Point Mutations in a Three-Helix-Contact Minibinder Against the Ribonuclease VapC

The site addressed here poses a mixed chemical problem. Greasy side chains on the target's helices offer little to hold except shape and hydrophobic contact, yet acidic and basic residues sit among them, and nearby loops expose backbone groups that need hydrogen-bonding partners. A binder must cover the greasy patches without stranding charge on them. The target is the ribonuclease VapC from Pseudomonadota, the toxin half of a toxin–antitoxin pair; the sequence used may be one domain of it. The binder is an 87-residue minibinder. No binding was measured for this report: every structure and every effect described is a computed prediction.

Target sequence: MIVVDCSYTMAMVMPDEQLPASIHQAIEGRLVAPALWPFEVANVLRNVVRRGRLQSDEIAEVCARLDVYGIEVLGHLDVAIQQRFAAAVAHDLTAYDAAYVDLAVQRRCPLATVDSRMAAAAQRAGVTVLN

Starting design: SRAAFIAARDWILDLIKKWVRSQGGGSDEVDEALKKGLDKLLEEEIEEADESESEDKKRMKAQRKLLARFQRDPEAFVDELIEVANQ

Here is the predicted structure of the unmutated complex.
């Protein structure tokens, strides 16, 4: 099991990005993400179209690439808003980014990310980072 | 859908072609052999898949398996594609 974040997801599928150096390790594992991940990916895709990095008719192809990786969205942990806030403060991350680190801690599995702040927080929490 | 399958297949083929060019290879003939070999291996993987699975799941699993083989050992996988294309 390997938790993937939005930055690693974009590296795996965007036509103008290089595949992560760790891709051969990630592709062998069960790839998972927290429930916020589909919203974050959809928002990034909207922004890349708005900024002209992709055309809107390229989105179906990017989504087809995502389907090949078969990233599974895990169900929610029943986590109170106060706990989400505390995790963000403790990790020195946004609450969104802290959710990826906390899932990897809870599942005792690696985190695949190319975001340096999330990687540093994961390492401090004892999580193996794939980049 | 078939459109999503073709788009993902073309993407995987493009990754393989880029790798071949990075190694100093590539030509129209090599590109055609890579495509033919990839299509043959995908068809074989889909035909051998669990019949209880949906067609879309068979296709996604086949593509992921071949992509993983390419990422693990690109040179060996490219050699296999060319060999299979000549069968």

In the modelled starting complex, helices 1 and 3 of the binder make the contacts. From helix 1, Ala8 lies on target Ala64, Trp11 covers target Arg65, Val68 and Tyr69, and Leu15 meets target Leu19. From helix 3, Met60 touches target Asp67, Gln63 touches target Val68, Leu67 touches target Tyr69, Ala68 touches target Ile27 and Gln71 touches target His24. Binder Arg64 hydrogen-bonds to the target backbone at Ile27, Gly29 and Tyr69, and binder Arg72 forms a salt bridge with target Glu28. Each round below changed one residue of the reference, the best design so far.

1. With L67M, the binder was predicted to bind the target more tightly, by a clear margin. Position 67 is on helix 3, where the leucine had rested on target Tyr69; the methionine lay against target Ile27 instead. Both side chains are hydrophobic, so the gain may reflect methionine's longer, more flexible chain suiting this greasy spot. L67M was carried into the reference.

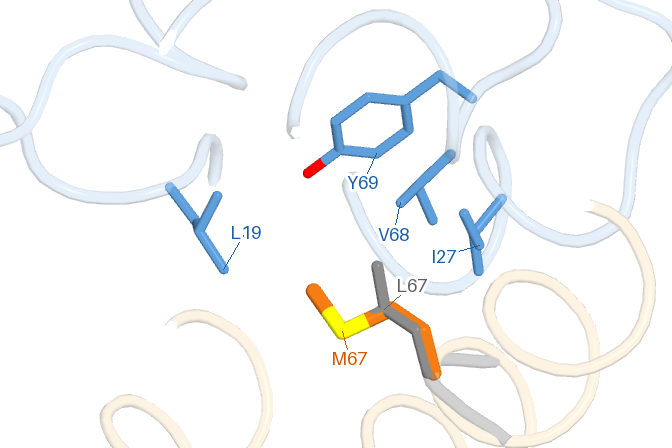
Close-up of L67M with target residues Leu19, Ile27, Val68 and Tyr69; the old side chain is gray, the new one orange and the target's residues blue. Throughout, dashed lines are the polar contacts of just the one model drawn; the description keeps to bonds found in a majority of the models.

2. With M67S, the binder was expected to bind much less tightly. The methionine's contact with target Ile27 had no dependable replacement, because the model could not place the serine variant with confidence. Serine is small and polar, and probably offers too little hydrophobic surface here. The reference kept Met67.

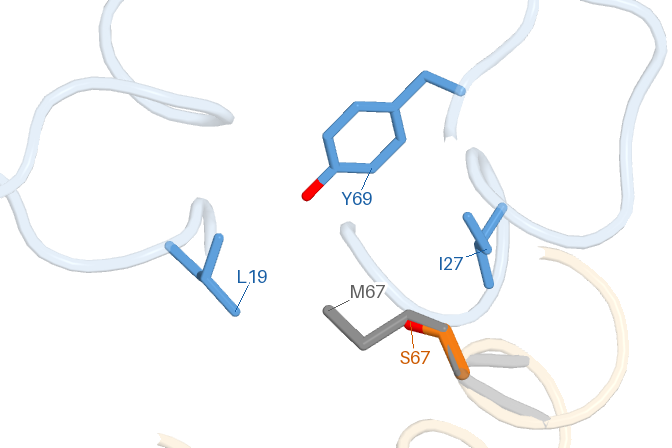
Close-up of M67S, laid onto the earlier design's pose, with target residues Leu19, Ile27 and Tyr69.

3. In the presence of E80K, predicted binding to the target appeared essentially unaffected. Position 80 is on helix 4 of the binder, and neither the glutamate nor the lysine held any steady contact with the target. Reversing a charge probably matters little this far from the interface. The reference stayed as it was.

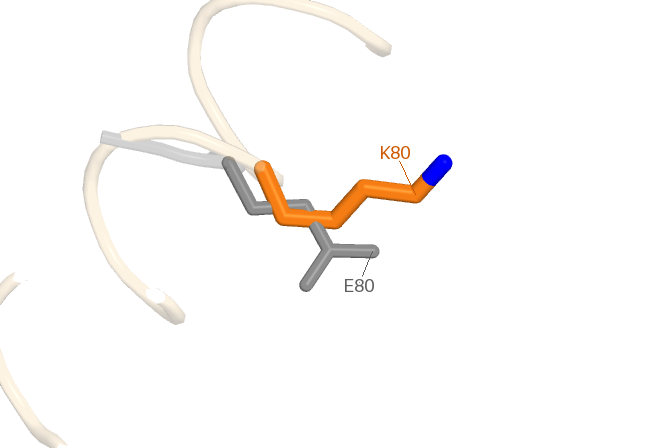
Close-up of E80K, where no target residue is close enough to be drawn.

4. Variant A8Y, scored against the target: a large predicted loss in affinity. Ala8, on helix 1, had sat on target Ala64, a meeting of two small side chains. With tyrosine there, the model gave no reliable placement, so no new contacts can be described. The likely problem is bulk where there was room only for a methyl group. Ala8 was retained.

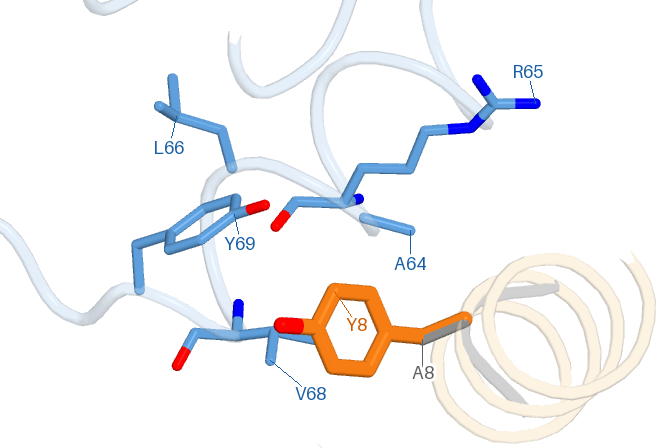
Close-up of A8Y, laid onto the earlier design's pose, with target residues Ala64, Arg65, Leu66, Val68 and Tyr69.

5. Q63L / the target: strongly favorable, as predicted. Position 63 is on helix 3, facing target Val68. Leucine kept the contact glutamine had made there, and the neighboring binder Met60 now reached target Val68 as well. A hydrophobic side chain probably suits the valine better than a polar amide does. Q63L joined L67M in the reference.

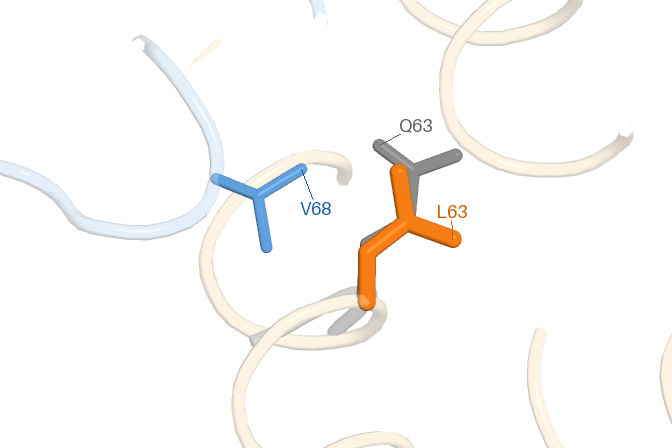
Close-up of Q63L with target residue Val68.

6. With W11F, the binder was predicted to bind the target far less tightly. Trp11, on helix 1, had covered target Arg65, Val68 and Tyr69. Phenylalanine kept the arginine and tyrosine and touched target Leu19, but lost the valine. The pose shifted: binder Met60 left target Asp67 and Val68, and binder Arg64 lost its hydrogen bond to the backbone of target Ile27. The smaller ring probably cannot cover the same surface. Trp11 stayed.

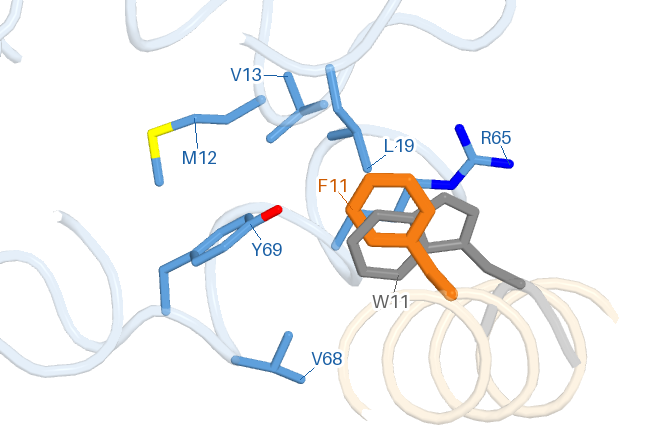
Close-up of W11F with target residues Met12, Val13, Leu19, Arg65, Val68 and Tyr69.

7. With L15N, the binder was expected to bind less tightly, a clear but not extreme loss. Leu15, on helix 1, had lain against target Leu19; asparagine only grazed it. Binder Met67 also moved from target Ile27 to target Tyr69. A polar amide is probably a poor partner for a leucine. The reference kept Leu15.

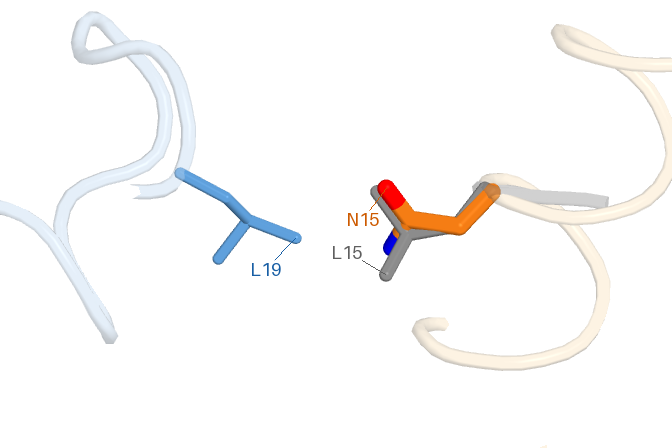
Close-up of L15N with target residue Leu19.

8. In the presence of A4E, predicted binding to the target appeared greatly diminished. Ala4, near the start of helix 1, had made only slight contact with target Ala64. Glutamate touched more, reaching target Ala60 and Ala64, but the pose shifted. Binder Trp11 left target Val68 for Met12, where it also hydrogen-bonded to the backbone, and binder Met60 lost target Asp67 and Val68. A charged side chain against two alanines is probably unwelcome. Ala4 was kept.

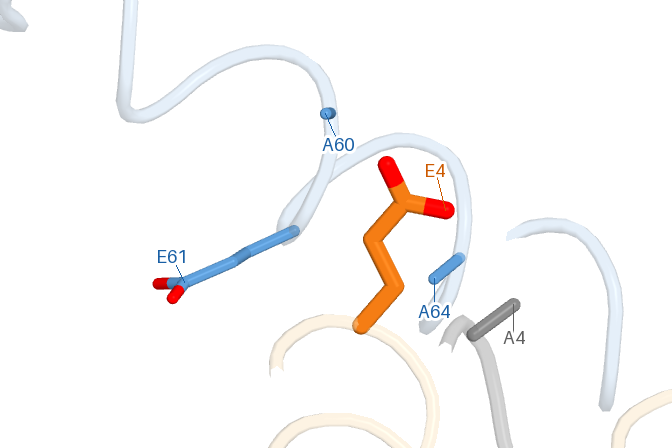
Close-up of A4E with target residues Ala60, Glu61 and Ala64.

9. Variant A68E, scored against the target: a large predicted loss in affinity. Ala68, on helix 3, had rested on target Ile27; glutamate held no steady contact with the target. The pose shifted, again with binder Trp11 moving from target Val68 to Met12 and binder Met60 losing target Asp67 and Val68. A larger, charged group probably cannot sit against the isoleucine. The reference retained Ala68.

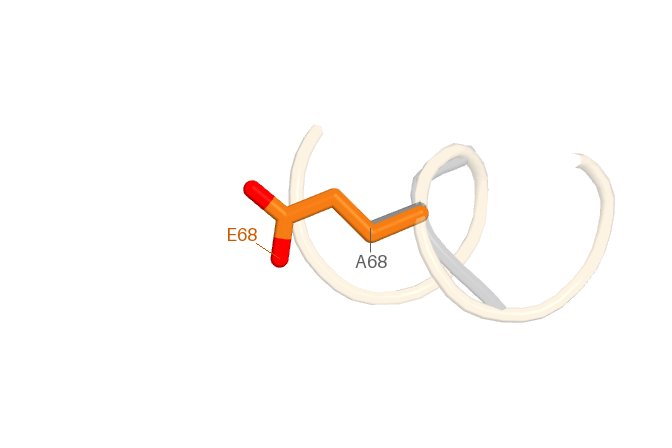
Close-up of A68E, with the old binder laid onto the new pose and no target residue close enough to be drawn.

10. R64Y / the target: strongly unfavorable, as predicted. Arg64, on helix 3, had hydrogen-bonded to the target backbone at Ile27, Gly29 and Tyr69 while lying against target Ile27, Val68 and Tyr69. The model found no dependable placement for the tyrosine variant. Tyrosine lacks arginine's charge and its several hydrogen-bonding groups, so it probably cannot serve all those backbone sites. Arg64 remained.

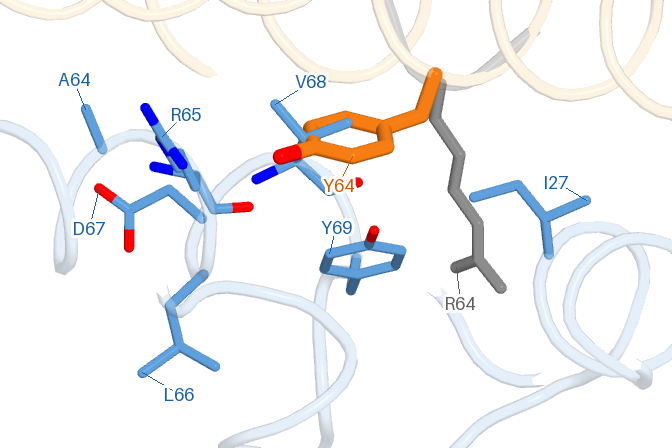
Close-up of R64Y, laid onto the earlier design's pose, with target residues Ile27, Ala64, Arg65, Leu66, Asp67, Val68 and Tyr69.

11. With R72N, the binder was predicted to bind the target about as tightly. Arg72, on helix 3, had formed a salt bridge with target Glu28. Asparagine gave that up but hydrogen-bonded to target Glu28 and to the backbone of target His24. The new polar contacts may offset the lost charge pairing. The reference kept Arg72.

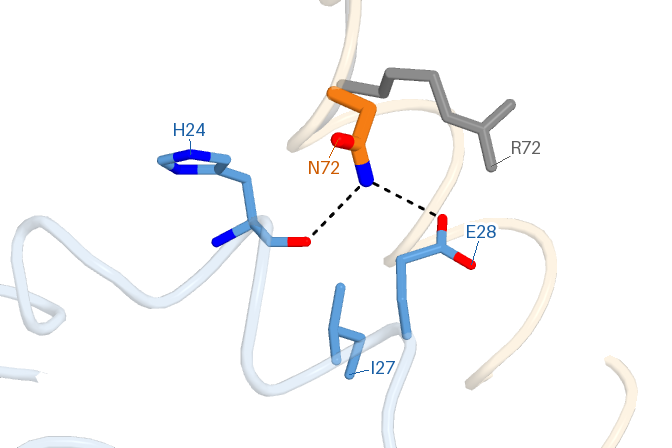
Close-up of R72N with target residues His24, Ile27 and Glu28.

12. With W11Y, the binder was expected to bind much less tightly. In place of tryptophan's cover over target Arg65, Val68 and Tyr69, tyrosine lay on Arg65 and hydrogen-bonded to target Tyr69 and to the backbone of target Met12. Contact with target Val68 was lost, not only at position 11 but also from binder Met60 and Leu63. As with phenylalanine, the smaller aromatic probably covers too little hydrophobic surface, and the added hydrogen bonds did not make up for it. Trp11 stayed.

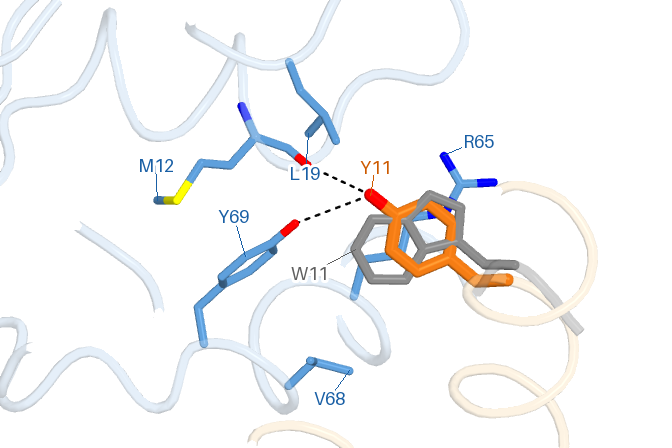
Close-up of W11Y with target residues Met12, Leu19, Arg65, Val68 and Tyr69.

13. In the presence of R72K, predicted binding to the target appeared essentially unaffected. The arginine's salt bridge with target Glu28 gave way to slight contact between lysine and target His24 and Glu28. Since asparagine was also tolerated here, the salt bridge probably contributes little overall. Arg72 was kept in the reference.

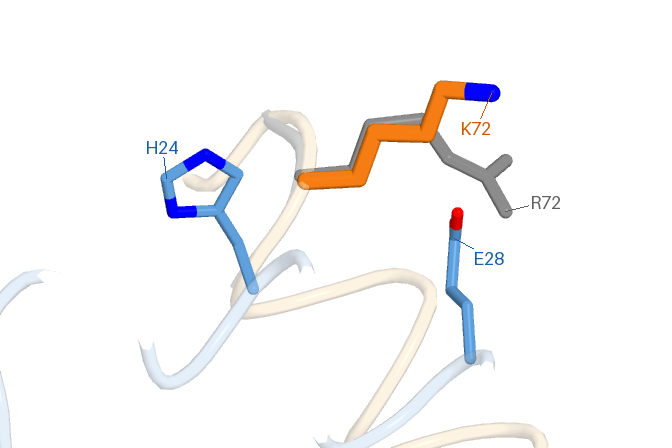
Close-up of R72K with target residues His24 and Glu28.

14. Variant A7S, scored against the target: no appreciable predicted change in affinity. Ala7, on helix 1, had made marginal contact with target Ala64; serine made equally marginal contact with target Glu61 and Ala64. The two side chains are close in size, and little rests on either. The reference was unchanged.

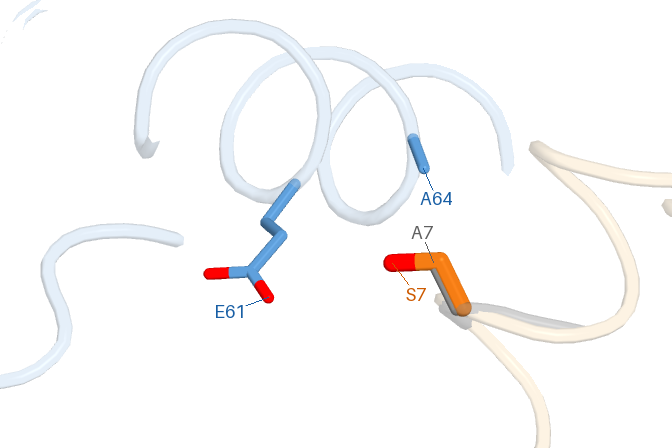
Close-up of A7S with target residues Glu61 and Ala64.

15. M67I / the target: strongly unfavorable, as predicted. Isoleucine kept methionine's contact with target Ile27, yet binder Gln71 lost its hold on target His24. The contacts do not account for so large a loss. Isoleucine is just as greasy but more rigid and branched, so shape may matter here as well as hydrophobicity. Met67 was retained.

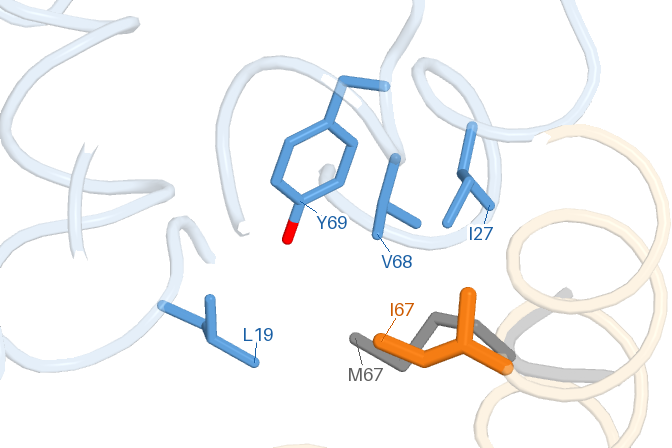
Close-up of M67I with target residues Leu19, Ile27, Val68 and Tyr69.

16. With W11V, the binder was predicted to bind the target far less tightly. Valine touched only target Ala64, leaving target Arg65, Val68 and Tyr69. The pose shifted: binder Ala8 and Met60 lost their target contacts, while binder Lys18 gained a salt bridge with target Glu61. Valine is probably too small to replace the broad tryptophan ring. Trp11 stayed.

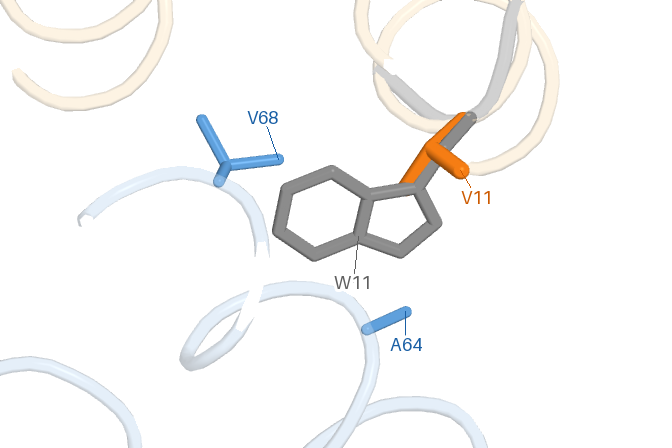
Close-up of W11V, with the old binder laid onto the new pose, and target residues Ala64 and Val68.

17. With L63K, the binder was expected to bind much less tightly. Lysine still lay against target Val68 and added a salt bridge with target Asp67, but binder Met60 and Arg64 both lost contact with target Val68. The charge is probably costly beside the valine, more than the salt bridge repays. Leu63 was kept.

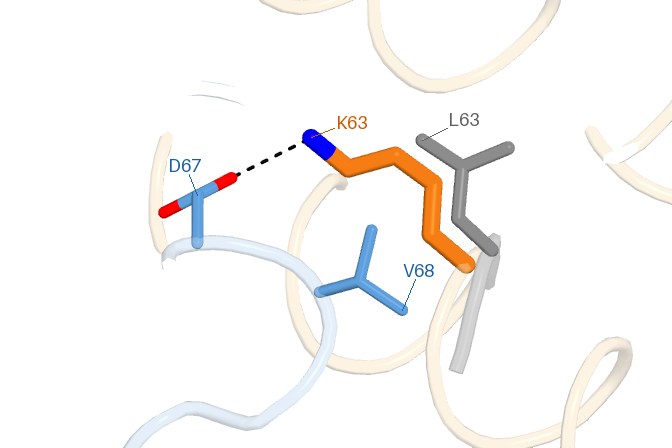
Close-up of L63K with target residues Asp67 and Val68.

18. In the presence of A68V, predicted binding to the target appeared diminished, plainly though not drastically. Valine kept alanine's contact with target Ile27, but binder Gln71 lost its contact with target Ile23. Even a modest increase in size probably crowds this spot. The reference kept Ala68.

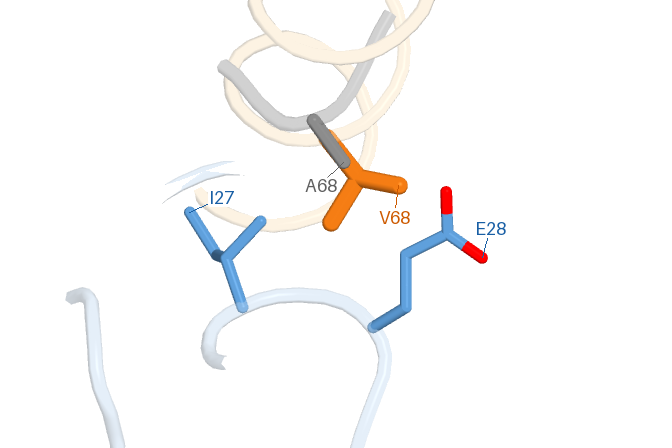
Close-up of A68V with target residues Ile27 and Glu28.

The best design was therefore the starting sequence with two mutations, L67M and Q63L, and it was predicted to bind far better than the start.

Final design: SRAAFIAARDWILDLIKKWVRSQGGGSDEVDEALKKGLDKLLEEEIEEADESESEDKKRMKALRKLMARFQRDPEAFVDELIEVANQ

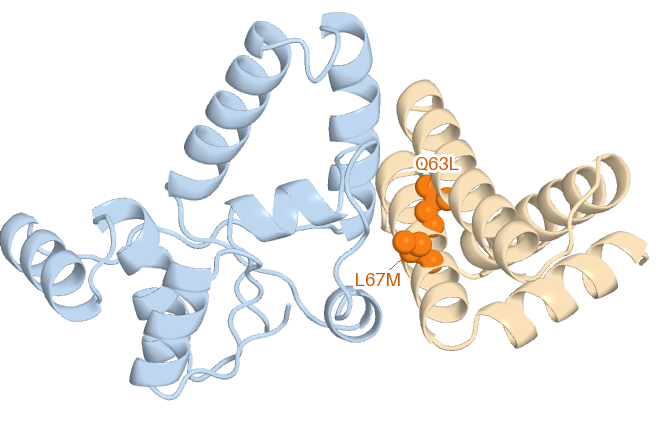
The whole final complex, with the target pale blue, the binder pale orange and the side chains that differ from the start shown as orange spheres.

Taken together, the predictions favor a binder that covers target Val68 and its neighbors with hydrophobic surface. Position 11 calls for tryptophan: phenylalanine, tyrosine and valine all lost the contact with target Val68 and were all far worse. Position 63 favors leucine over glutamine, and lysine was poor there despite its salt bridge. Position 67 favors methionine; leucine was somewhat weaker, while serine and isoleucine were much weaker, so greasiness alone is not enough. Leucine at position 15 suits target Leu19 better than asparagine does.

Arginine at position 64 appears important for meeting the loop backbone, although only tyrosine was tried against it. Alanine is preferred at positions 8 and 68, where larger side chains were predicted to cost affinity, and at position 4 glutamate should be avoided. Position 72 is more forgiving: arginine, lysine and asparagine were predicted to perform alike, so its salt bridge with target Glu28 seems dispensable. Positions 7 and 80 tolerated the single change tried at each. The main things to avoid are charge placed against the target's hydrophobic residues, bulk where the helices meet closely, and the assumption that a new polar contact will repay lost hydrophobic cover.